Learning the interface of a DsbD family protein with a minibinder

The starting design is a 68-residue minibinder that lays its N-terminal loop and second helix against a protein-disulfide reductase DsbD family protein from Flavobacteriaceae, possibly a single domain of it.

Starting design: RKRFRQIPADNNPAMKKPGGVKEMLEQIEQDLDELDQDDDDDNEFEREFYENLYKVFERRYRRLLRQQ

Target: MKYIIVSIFTLLSLQVNSQLLDPADWEFSSVTAKVGETQEIKLQVILDDSWYIYSNDQDTDLGPRPTEVIFERHSSYELLGELRPIKVKEKYDDIWEGNIRYIDESGGGFVQKIKILQDNPVIRGTIVYSACSMVTGQCVFPEEEFKIKVLNP

The binder's loop forms backbone hydrogen bonds with target Gly137 and Cys139. Its helix covers target Trp96 and Phe141 and reaches Glu97 with arginines. Every structure and binding outcome here is a prediction, with no measured affinity behind it. Each round makes swaps in the reference, the best binder so far.

Round 1. Binder Ala9 only grazes target Ile95 and Val135, while Glu46 rests on target Phe141. What do A9V and E46I do?

Result: Predicted affinity is essentially unchanged, and the reference stays. Val9 reaches target Thr136 and Ile46 still meets Phe141, but a few contacts fade elsewhere, so the added hydrophobic surface seems to bring no net gain.

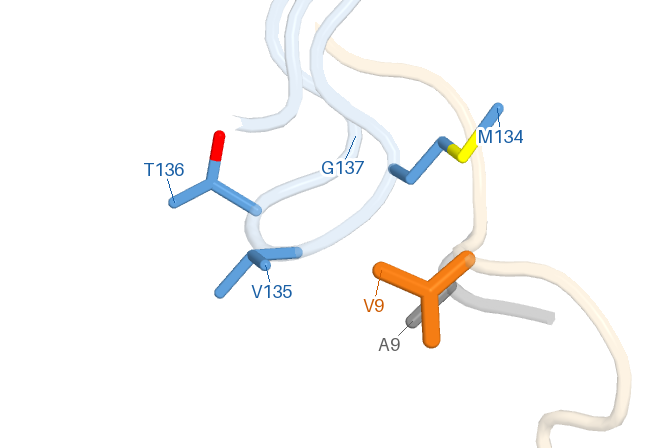
A9V near target Val135 and Thr136, with the old side chain gray, the new one orange and target residues blue. Dashes in these pictures mark polar contacts in a single prediction; the discussion ignores those that don't recur across predictions.

Round 2. Binder Phe49 contacts target Pro64, Trp96 and Phe141, and Leu53 also lies on Trp96. How do F49K and L53F fare?

Result: The variant is predicted to bind far worse, with no reliable placement on the target. Burying a charged lysine among these rings is probably costly, though the bulkier Phe53 may contribute.

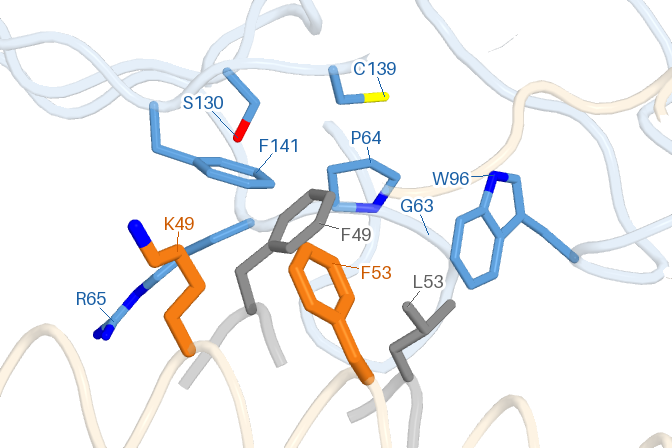
F49K and L53F with target Pro64, Trp96 and Phe141.

Round 3. Binder Arg1 and Lys2 hydrogen-bond to the backbone of target Leu20 and Leu21, respectively, and Glu48 pairs with target Arg65. What follows from R1N, K2P and E48K?

Result: Predicted affinity falls sharply. Neither Asn1 nor Pro2 holds a contact, and Lys48 pairs with target Asp61 instead. Proline's lack of a backbone NH and the lost Arg65 salt bridge could both matter.

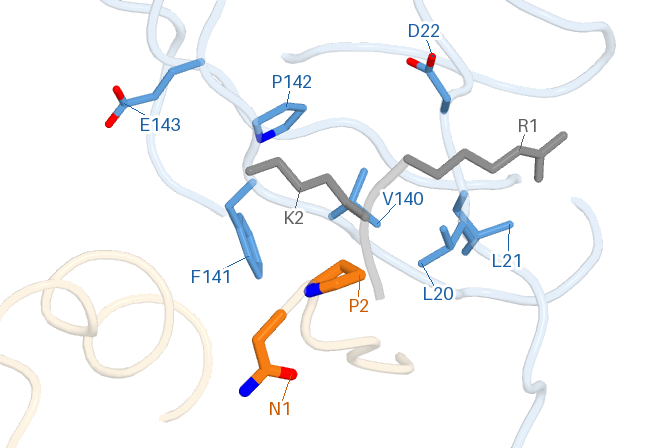
R1N and K2P near target Leu20, Leu21 and Val140.

Round 4. Binder Gln6 hydrogen-bonds to target Thr136's backbone, Asp10 sits near the like-charged target Asp94, and Leu53 touches target Trp96. What about Q6I, D10E and L53Q?

Result: Predicted affinity is much lower, and no dependable pose emerges. Plausibly, Ile6 forfeits a hydrogen bond, Glu10 keeps the repulsion and Gln53 makes a polar cover for tryptophan.

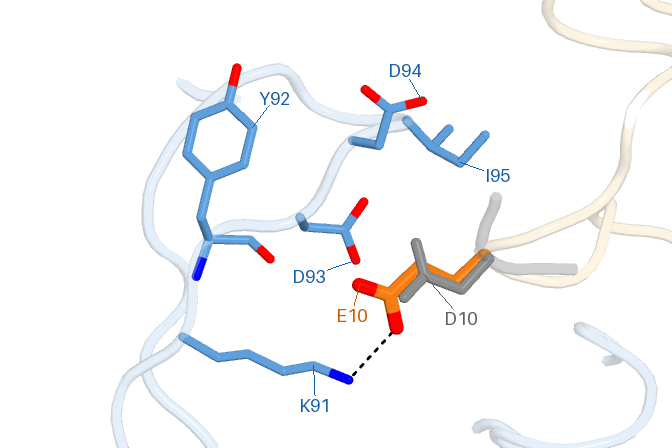
D10E beside target Asp93 and Asp94.

Round 5. Binder Phe4 lies on target Leu21 and Gln138. Phe45 spans a patch including target Arg65, Val128 and Phe141, and Phe49 touches Pro64, Trp96 and Phe141. What happens with F4Y, F45L and F49P?

Result: The swaps are predicted to destabilize the complex greatly, and the binder shifts. Tyr4 trades target Gln138 for Val140, Leu45 retains only Arg65, and Pro49 loses Trp96. Losing two rings and putting proline in a helix are likely causes.

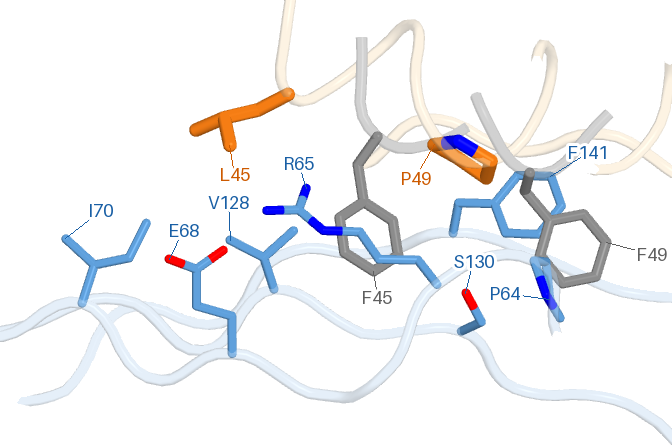
F45L and F49P with target Pro64, Arg65, Val128 and Phe141.

Round 6. Binder Arg5 bonds backbone to backbone with target Cys139, and Phe57 leans on target Ile95. What is the effect of R5A and F57Q?

Result: Predicted affinity rises, and this variant becomes the reference. Ala5 keeps the backbone bond and touches target Phe141, while Gln57 hydrogen-bonds to Ile95's backbone. The arginine side chain appears dispensable, and an amide may suit this exposed backbone, but either swap could supply the gain.

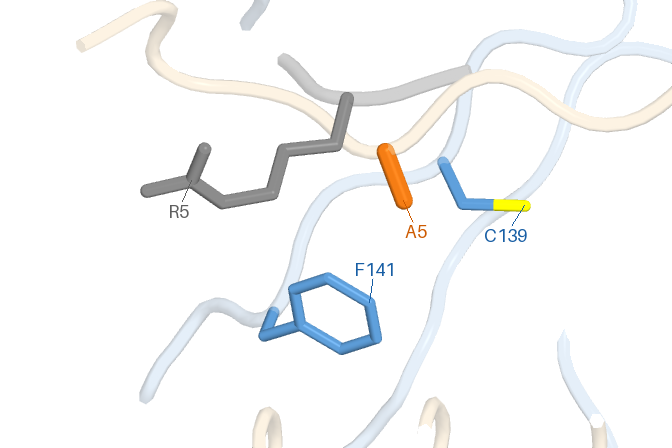
R5A beside target Cys139 and Phe141.

Round 7. Binder Arg1 now has no lasting contact, while Ile7 touches target Gly137 and Cys139. Do R1N and I7L matter?

Result: Predicted affinity holds about level, so the reference is retained. Asn1 is also free, and the similarly sized Leu7 reproduces isoleucine's contacts, including the backbone bond to Gly137.

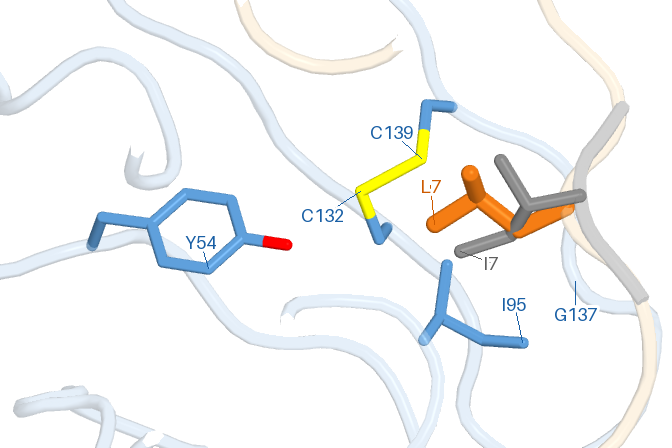
I7L with target Cys132, Gly137 and Cys139.

Round 8. Binder Arg3 rests on target Leu20, and Gln57 bonds to target Ile95's backbone. Where do R3E and Q57K lead?

Result: This design is predicted to bind much worse. Glu3 hardly reaches the target. Lys57 keeps the bond and pairs with target Glu97, but binder Arg59 loses its Glu97 salt bridge and Arg60 its bonds to the target backbone. The lysine may be displacing better-placed neighbours.

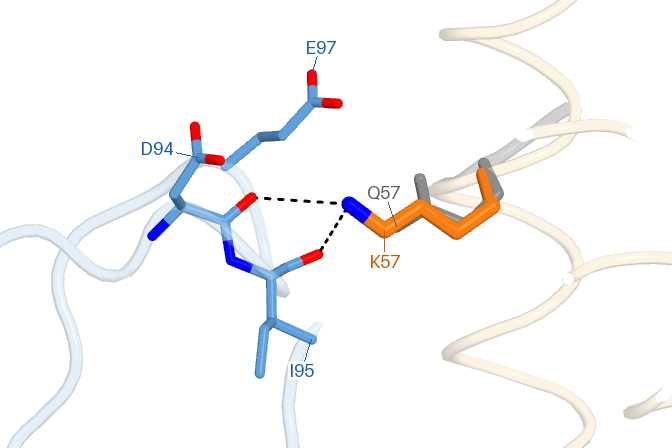
Q57K near target Asp94, Ile95 and Glu97.

Round 9. Binder Gln6 bonds to target Thr136's backbone, Phe49 touches target Trp96, Cys139 and Phe141, and Leu53 meets Trp96. How does the complex respond to Q6I, F49L and L53F?

Result: Predicted affinity drops steeply. Ile6 touches target Gln138 but loses the hydrogen bond. Leu49 contacts target Pro64 and Phe141, giving up Trp96 and Cys139, while Phe53 adds Ile95. A ring at 53 apparently cannot make up for these losses.

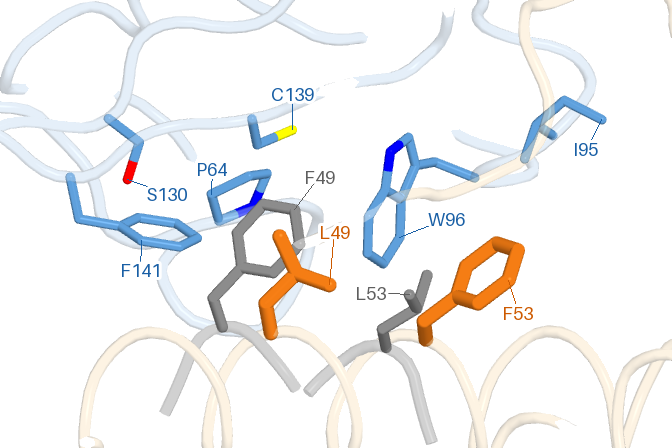
F49L and L53F with target Ile95, Trp96 and Phe141.

Round 10. Binder Phe49 sits on target Trp96, Cys139 and Phe141, Val56 on target Leu62, Trp96 and Glu97, and Gln57 bonds to target Ile95. What comes of F49Y, V56I and Q57R?

Result: Predicted affinity is far lower, and the binder's position is uncertain. All three side chains grow, so crowding is possible, as is charge competition from Arg57.

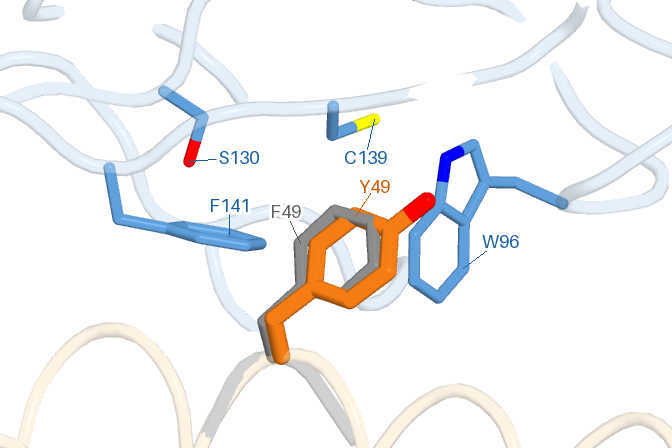
F49Y with target Trp96, Ser130, Cys139 and Phe141.

Round 11. Binder Phe49 occupies that same site, and Arg59 pairs with target Glu97. What if F49Y comes with R59K?

Result: The pair is predicted to destabilize the complex. Tyr49 keeps phenylalanine's partners, but Lys59 holds no contact and binder Gln6 loses its hydrogen bond. The missing salt bridge or a hydroxyl in a nonpolar site could be responsible.

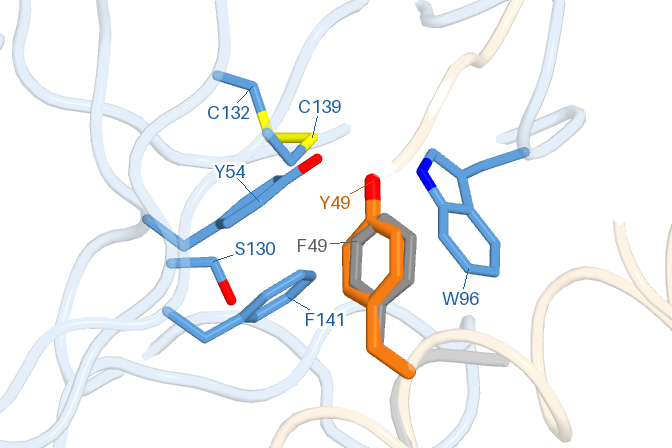
F49Y with target Tyr54, Trp96, Cys139 and Phe141.

Round 12. Binder Phe4 covers target Leu21 and Gln138, and Glu46 touches target Phe141. How do F4T and E46L compare?

Result: Predicted affinity is lower. Leu46 still meets Phe141, whereas Thr4 only brushes the surface. Since isoleucine is tolerated at 46, the lost ring is the likelier cause.

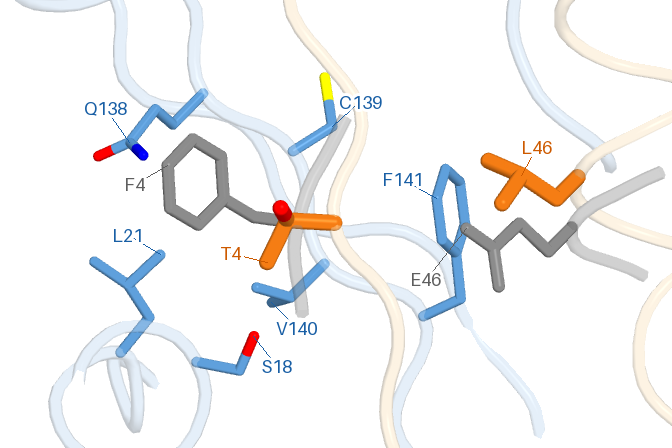
F4T and E46L with target Leu21, Gln138 and Phe141.

Round 13. Binder Ile7 touches target Gly137 and Cys139, Asp10 bonds to target Asp94's backbone close to the charges of Asp93 and Asp94, and Lys55 rests on target Leu62. What do I7L, D10Q and K55R bring?

Result: The variant is predicted to bind better and takes over as the reference. Leu7 adds target Trp96 and Cys132, Gln10 keeps the backbone bond and gains one to Asp93, and Arg55 bonds to target Asp61's backbone. Relief of charge repulsion is a plausible reason. I7L makes little difference in round 7, which points toward the other swaps without separating them.

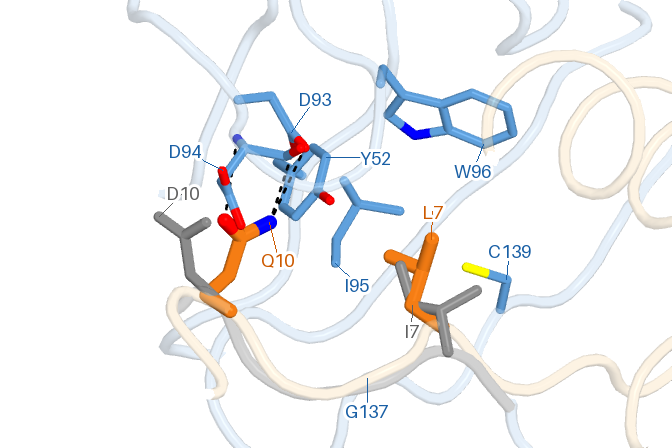
I7L and D10Q with target Asp93, Asp94, Trp96 and Cys139.

Round 14. Binder Phe4 lies on target Leu21 and Gln138, Leu53 on target Trp96, and Arg55 bonds to target Asp61. What is expected of F4L, L53P and R55K?

Result: Predicted affinity falls a long way, leaving no trustworthy pose. Pro53 probably disrupts the helix facing Trp96, although the other swaps may add to the loss.

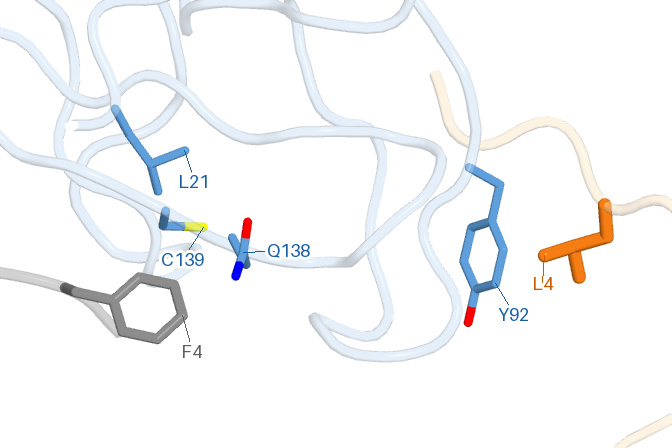
F4L laid onto the reference pose near target Leu21 and Gln138.

Round 15. Binder Ala5 bonds to target Cys139 and, like Glu46, touches target Phe141, while Gln10 bonds to target Asp93 and Asp94. How do A5L, Q10R and E46M turn out?

Result: The design is predicted to bind worse. Leu5 and Met46 keep their partners, and Arg10 forms a salt bridge with Asp93 but drops the Asp94 bond. Binder Leu7 loses target Trp96 and Cys132, suggesting that the larger side chains unseat the loop.

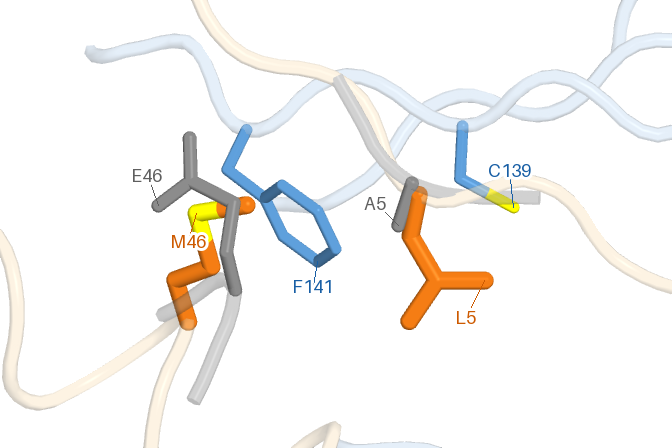
A5L and E46M beside target Cys139 and Phe141.

Round 16. Binder Pro8 sits on target Ile95, and Glu46 on target Phe141. What changes with P8E and E46D?

Result: The swaps are predicted to destabilize the complex severely, and no clear pose is found. Glu8 may loosen the loop and put charge against Ile95, while aspartate is shorter than glutamate and less suited to a helix.

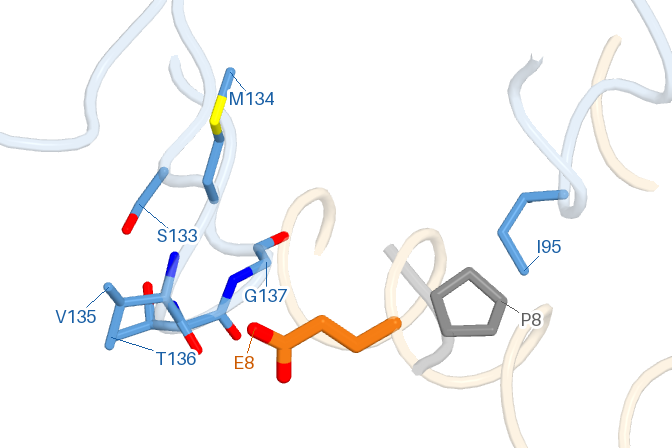
P8E laid onto the reference pose near target Ile95 and Val135.

The best design comes from round 13 and carries R5A, I7L, D10Q, K55R and F57Q. It is predicted to bind far better than the start, with a confidently modelled interface.

Final design: RKRFAQLPAQNNPAMKKPGGVKEMLEQIEQDLDELDQDDDDDNEFEREFYENLYRVQERRYRRLLRQQ

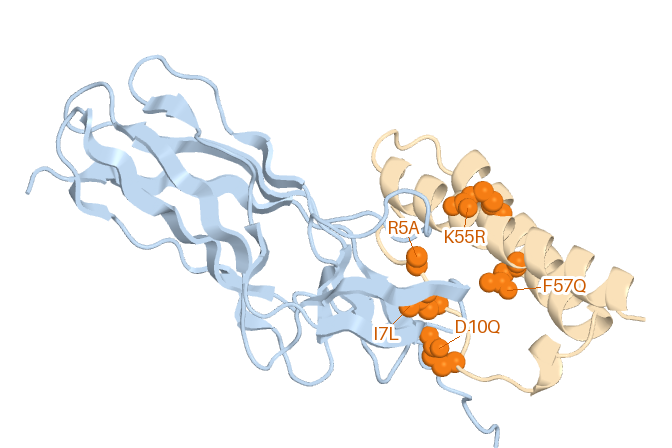
The final complex, with the target pale blue, the binder pale orange and side chains changed from the start as orange spheres.

Because swaps come in groups, preferences at single positions remain inferences. The predictions favor a binder that covers target Trp96 and Phe141 with phenylalanines at 45 and 49 and aliphatic side chains at 53 and 56. In the loop, they favor backbone bonds to target Cys139 and Gly137, with a ring at 4, a small residue at 5, glutamine at 6, leucine or isoleucine at 7 and proline at 8.

Around target Asp93 to Glu97, they favor neutral amides at binder positions 10 and 57 and arginines at 59, 60 and 63, with another arginine at 55 reaching target Asp61. They disfavor proline in the contacting helix, replacing Phe49, an acid at 10 and positive charge at 57. A new salt bridge appears to be of little use when it comes at the expense of neighbouring contacts.